Fitting a nanobody to a DUF2513 domain-containing protein

This site on a DUF2513 domain-containing protein from Bacillota poses a problem of mixed chemistry. Its mostly helical surface places leucines beside glutamates, lysines and polar amides, so a binder must cover nonpolar patches while supplying partners for the polar groups it takes out of water.

The target sequence is: MKLNINCVRDTLIALENMSSLEDGLTPKYLSIEDFENNQNTSKYSKKEIVYTLKKLKEGGLIIANFQYADNELYMATITELTYEGHQYLETISNSKIFDMAMNKLDELGSGVTLDILKALCTKLLKEKLGL

The starting nanobody is: EVQLVESGGGLVQAGGSLRLSCAASGFTLSNYVVTWYRQAPGKEREWVAAILRYGPTFYADSVKGRFTISRDNSKNTVYLQMNSLKPEDTAVYYCNVYNLRSDDDDDQYWGQGTQVTVSS

Modelled complex:
């Protein structure tokens, strides 16, 4: 599967909005179903949501745990963005900047990584601020 | 009521230091990208430094290594520490705040500016 950068951004936004602390300061535990039902991420398949969440965890952007039984995903728990996850989302969060980045990446036809997307959005952000 | 107030400007000799402050009232600075600009007489306004909500910082090449931008959300204030000042740093310094999450490019605020004068 290839990384879907629209799903990356929508998943990070969904997690930011859904994450919270419950009474006693215990994190709210989110499931794959919570993302399937979230208005930002419900348009993606379960497979695409799971793949995106796994890559975001591998990238250090979210706190999540994936449990397997018999080589199948048994349970996933997602709690929050990491500090780096907040920084990353901020870089790609502006919808106009993100759309410009998407158009440039589509023109190039290149594979997209989290680092390439961040670098391009950072460049476009600097231009918007008047650099 | 929304206000940004710059302070800490003044006259300093070359090689000296100043700390500028940008304090907000009527809104929470932690929701905004904060940018320092400067404008010398007869010149266009230029970008100096920016700090994002979660800490990434950016600097113009002309100030890199000499200036440090920082944020203190408990005081609702952003600082610009200016070291090794040069006469070329003489300008009015402006603070700007901008909301990256807003689709409205007018969701930003400017301060009135503070004068920095560096004598040789």
């Amino acid at each position: 599967m290839k990384l879907n950068i629209n799903c990356v951004r929508d998943t990070l936004i969904a997690l930011e909005n859904m994450s919270s602390l419950e009474d006693g300061l215990t994190p709210k535990y989110l499931s794959i179903e919570d993302f399937e039902n979230n208005q930002n991420t419900s348009k993606y398949s379960k497979k695409e949501i799971v793949y995106t969440l796994k890559k975001l965890k591998e990238g250090g952007l979210i706190i999540a745990n994936f449990q397997y039984a018999d080589n199948e995903l048994y349970m996933a728990t997602i709690t929050e963005l990491t500090y780096e996850g907040h920084q990353y989302l901020e870089t790609i969060s502006n919808s106009k900047i993100f759309d410009m980045a998407m158009n440039k990446l589509d023109e190039l036809g290149s594979g997209v990584t989290l680092d390439i997307l961040k670098a391009l959005c950072t460049k476009l952000l600097k231009e918007k601020l008047g650099l | 009521e929304v206000q940004l107030v710059e302070s800490g400007g003044g006259l300093v000799q070359a090689g000296g230091s100043l700390r500028l402050s940008c304090a907000a009232s009527g809104f929470t600075l932690s929701n905004y990208v904060v940018t320092w600009y400067r404008q010398a007489p007869g010149k266009e306004r230029e970008w100096v430094a920016a700090i994002l909500r979660y800490g990434p910082t950016f600097y113009a090449d002309s100030v890199k290594g000499r200036f440090t931008i920082s944020r203190d959300n408990s005081k609702n204030t952003v600082y610009l520490q200016m070291n090794s000042l040069k006469p070329e740093d003489t300008a009015v310094y402006y603070c700007n705040v901008y909301n990256l999450r807003s689709d409205d490019d007018d969701d930003q605020y400017w301060g009135q500016g503070t004068q920095v004068t560096v004598s040789s």

Residues are numbered sequentially along each chain, not by an antibody scheme. All structures and outcomes here are computed rather than measured, and real binding may differ.

At the start, the nanobody's CDR2 loop lies against target Y83, H86, Q87 and E90, while CDR3 reaches target E16, S93 to K96, and K128. Framework residues meet target L129 and L131. Each trial edits the incumbent, the best nanobody so far, and is judged against it.

1. F58N, L100P and R101L together are predicted to impair binding severely. In the incumbent, F58 rests on target T122 and K126, L100 contacts target N94 and L125, and R101 forms a salt bridge with target E16. The edits remove an aromatic ring, a backbone NH and a positive charge. The variant cannot be placed reliably, and the damage cannot be assigned to any one edit.

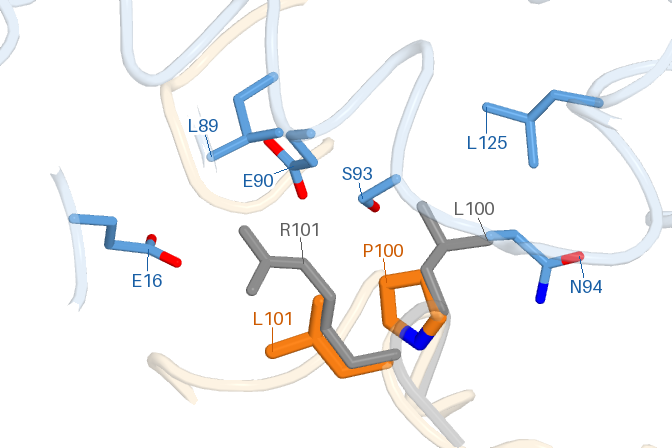
L100P and R101L are laid onto the earlier pose, with old side chains gray, new ones orange, and target residues including E16, N94 and L125 blue. Only one of the repeated predictions is pictured each time, with dashes for its possible hydrogen bonds; the text counts only contacts that most of the models share.

2. With L52K, P56S and D105S, predicted affinity falls sharply. Binder L52 originally lies against target E90 and L125, P56 meets target Q87, and D105 pairs with target K96 and K128. No dependable binding geometry emerges afterward. A new charge beside a leucine, a looser loop and the loss of salt bridges could each contribute.

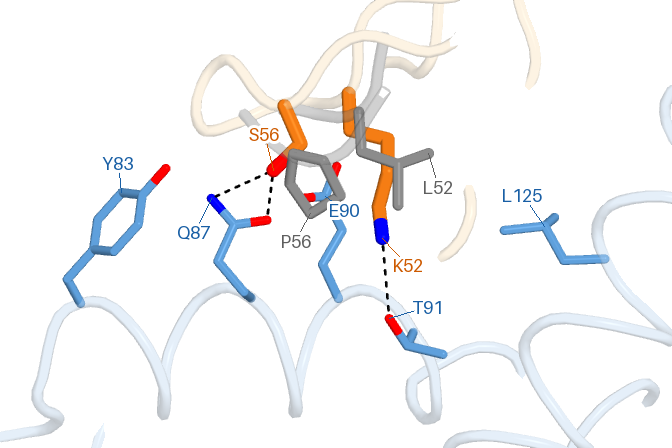
L52K and P56S are shown near target Q87, E90 and L125.

3. L52H alone gives a far poorer predicted binder, so the starting design remains the incumbent. The leucine's contacts with target E90 and L125 give way to an uncertain pose. Histidine is flatter and more polar, and this result, like the one involving lysine, suggests that the position suits an aliphatic side chain.

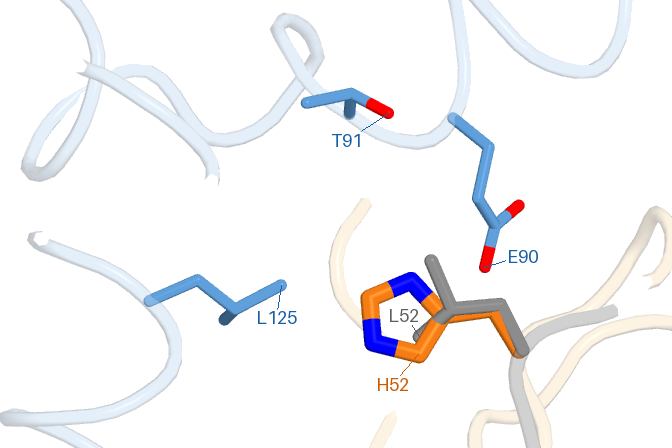
L52H is shown with target E90, T91 and L125.

4. R53Y is expected to enhance affinity greatly, and the variant becomes the incumbent. This CDR2 position keeps its backbone hydrogen bond to target E90, although tyrosine does not pack against the glutamate as arginine does. Elsewhere, binder V33 gains contact with target L129, and binder L100 leaves target L125. A subtle resettling of the interface may be responsible, but the contacts do not explain so large a gain.

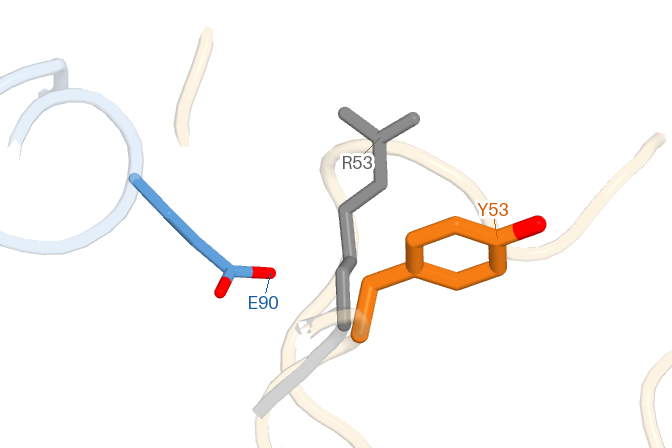
R53Y is shown beside target E90.

5. Y54W makes predicted affinity fall steeply. Binder Y54 nestles against target Y83, H86, Q87 and E90, with backbone hydrogen bonds to all but H86, which its side chain bonds instead. The tryptophan variant has no reliable pose. Its larger ring, which lacks the hydroxyl, may be hard to accommodate with the surrounding residues as they stand.

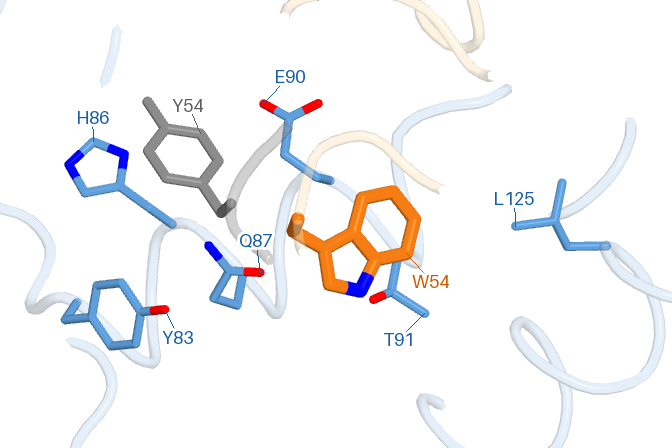
Y54W is shown among target residues including Y83, H86, Q87 and E90.

6. G55K is expected to reduce affinity. At this CDR2 position, glycine and lysine both only graze target Y83, so the contacts offer little explanation. Lysine may restrict the backbone and add a charge without finding a partner to repay the cost.

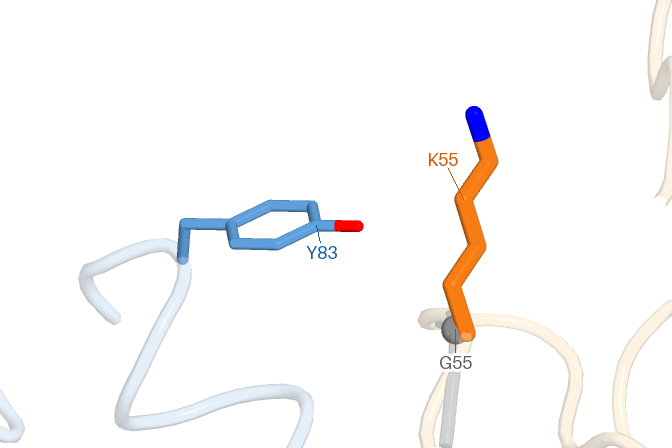
G55K is shown next to target Y83.

7. F58Y leaves predicted affinity about the same and is not kept. Either ring lies against target T122 and K126, which suggests that the shared aromatic surface does the work and the hydroxyl adds little.

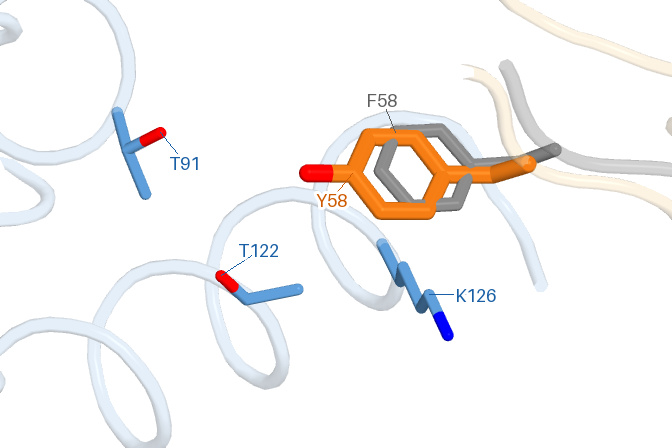
F58Y is shown with target T91, T122 and K126.

8. A50W, G55L and S102Y yield a much poorer predicted binder. In CDR2, two small residues with marginal contacts become bulky: W50 meets target L125, K126 and L131, and L55 meets target Q87, E90 and T91. In CDR3, Y102 trades a backbone hydrogen bond to target N94 for bonds to target E16 and N17. The pose shifts, and although binder Y98 gains contacts, binder W47, L52 and F58 lose target L129, L125 and T122, respectively. The combined bulk seems to displace a better fit.

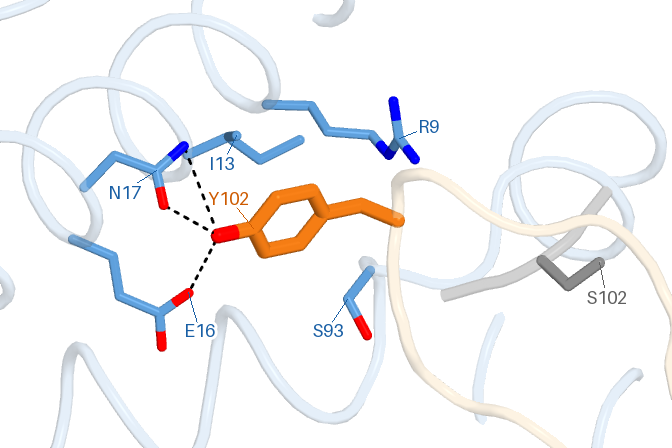
S102Y is shown near target I13, E16, N17 and S93, with the old binder laid onto the new pose.

9. After D103T, predicted binding is essentially unchanged, and the incumbent stays. The CDR3 aspartate hydrogen-bonds to target S95 and, through its backbone, to target K96, whereas threonine merely brushes both. Those bonds may be worth little in competition with water, or a new contact between binder W47 and target G130 may offset their loss.

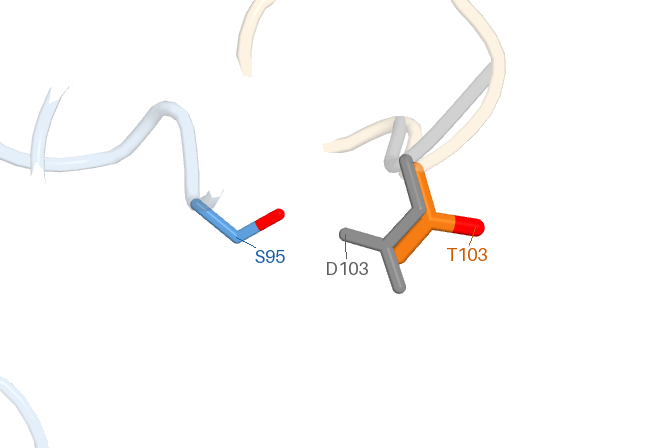
D103T is shown beside target S95.

10. D105W produces a comparable predicted binder and is not carried forward. Salt bridges to target K96 and K128 are replaced by packing against the same residues. Lysine offers both a charged tip and a hydrocarbon stem, so an acid and an aromatic ring can plausibly serve about equally well.

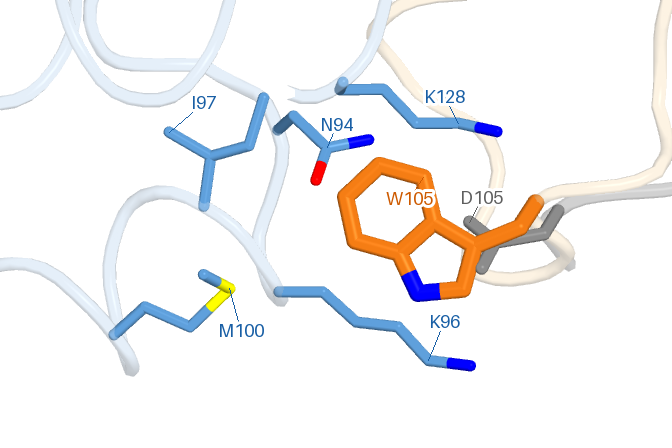
D105W is shown among target residues including K96 and K128.

11. P56I is predicted to improve binding and joins R53Y in the incumbent. The CDR2 proline by now only skims target Q87 and E90, whereas isoleucine sits against Q87. Binder W47 also gains contact with target G130. The branched side chain probably fills the space beside the helix better, though releasing proline's backbone constraint may also help.

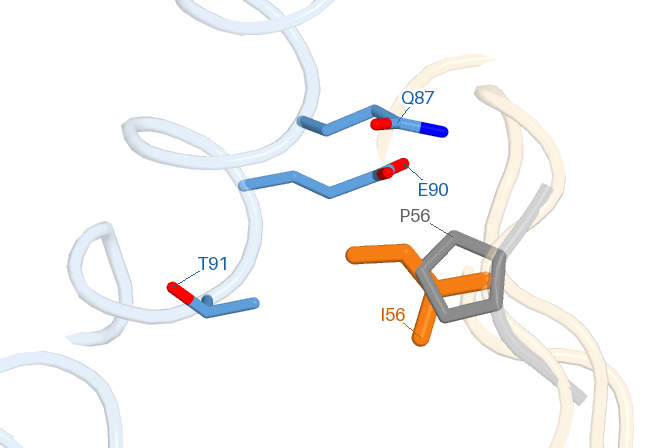
P56I is shown with target Q87, E90 and T91.

12. With Y53R, which restores the starting residue, predicted affinity falls, so tyrosine stays. The backbone bond to target E90 persists, arginine again leans on that glutamate, and binder L100 regains target L125. These added contacts do not explain the decline, but its direction agrees with trial 4. Despite their opposite charges, the arginine forms no modelled salt bridge with E90 in either setting.

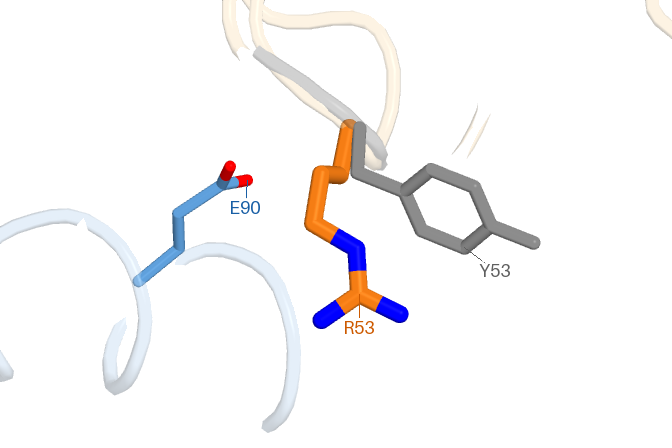
Y53R is shown beside target E90.

13. Y54W, G55N and F58W together are expected to enhance affinity, and all three enter the incumbent. Binder W54 keeps tyrosine's backbone bonds and packing but loses the hydrogen bond to target H86. N55 bonds to target Y83, which glycine hardly reaches. W58 retains target T122 and K126 and extends over target L125, L129 and L131. Meanwhile, binder L100 replaces binder L52 against target L125, and binder W47 loses target L129. Because Y54W alone is strongly unfavorable in trial 5, its effect appears to depend on its neighbors, which now also include I56. No single edit can take the credit.

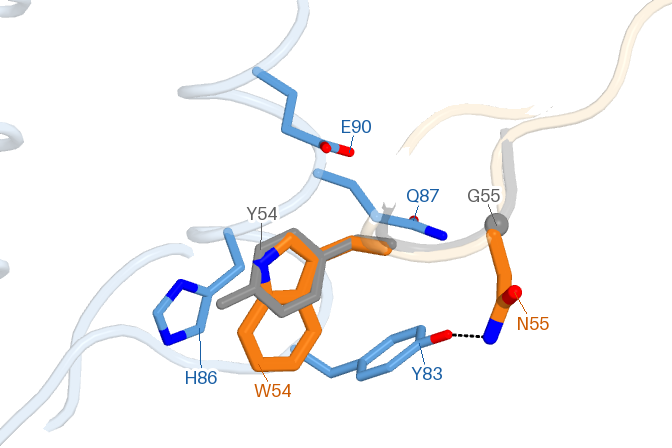
Y54W and G55N are shown with target Y83, H86, Q87 and E90.

14. W54M is predicted to impair binding and is dropped. Methionine preserves the backbone bonds and still touches target Y83, H86, Q87 and E90, but binder N55 loses its hydrogen bond to target Y83. A rigid aromatic ring may organize this part of CDR2 better than a flexible chain can.

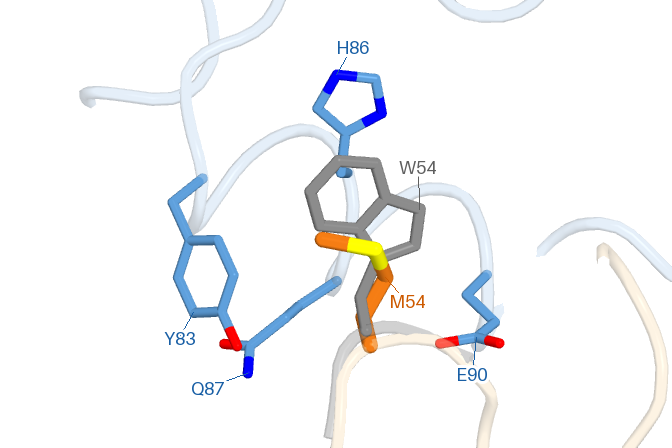
W54M is shown with target Y83, H86, Q87 and E90.

15. L100P on its own is expected to reduce affinity greatly, and the incumbent stands. The CDR3 leucine contacts target L125 and makes a backbone-to-backbone hydrogen bond with target N94. Proline loses both, although another backbone bond to N94 survives and binder W47 regains target L129. Proline's missing NH and constrained ring are likely causes, and may also contribute to the result of trial 1.

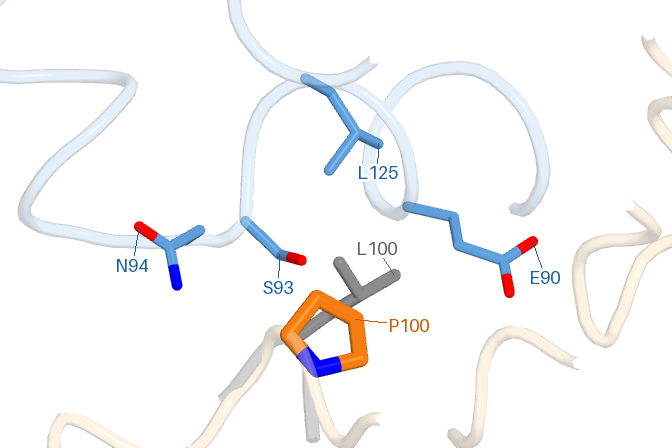
L100P is shown with target E90, S93, N94 and L125.

The best design overall comes from trial 13 and carries R53Y, Y54W, G55N, P56I and F58W, all in CDR2. It is a far better predicted binder than the starting nanobody, and its interface is modelled with confidence.

Its sequence is: EVQLVESGGGLVQAGGSLRLSCAASGFTLSNYVVTWYRQAPGKEREWVAAILYWNITWYADSVKGRFTISRDNSKNTVYLQMNSLKPEDTAVYYCNVYNLRSDDDDDQYWGQGTQVTVSS

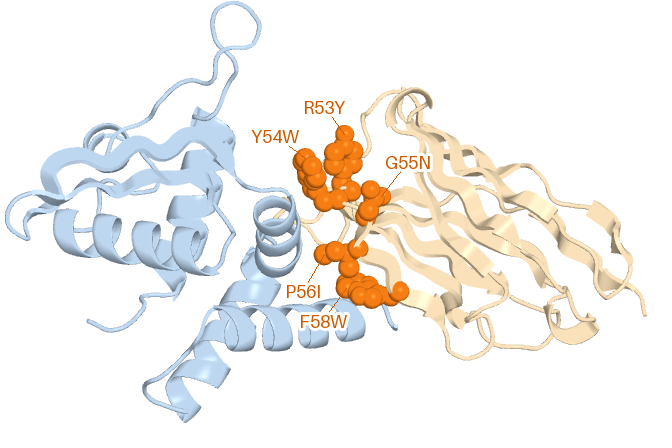
The final complex is shown with the target pale blue, the binder pale orange, and side chains that differ from the start as orange spheres.

Against this target, the predictions favor a CDR2 whose backbone hydrogen-bonds to target Y83, Q87 and E90, with leucine at binder position 52, tyrosine over arginine at 53, and isoleucine over proline at 56. They also favor, as a set, an aromatic tryptophan at 54, an asparagine at 55 that bonds to target Y83, and a broad ring at 58 covering the target's C-terminal leucines. In CDR3, they favor leucine at 100, its backbone paired with target N94. Binder R101 keeps its salt bridge to target E16, though it is never tested alone, while position 103 tolerates threonine and 105 tolerates tryptophan. The predictions disfavor polar or charged replacements at 52, methionine at 54, lysine at 55, proline at 100, and bulk added simultaneously at 50, 55 and 102.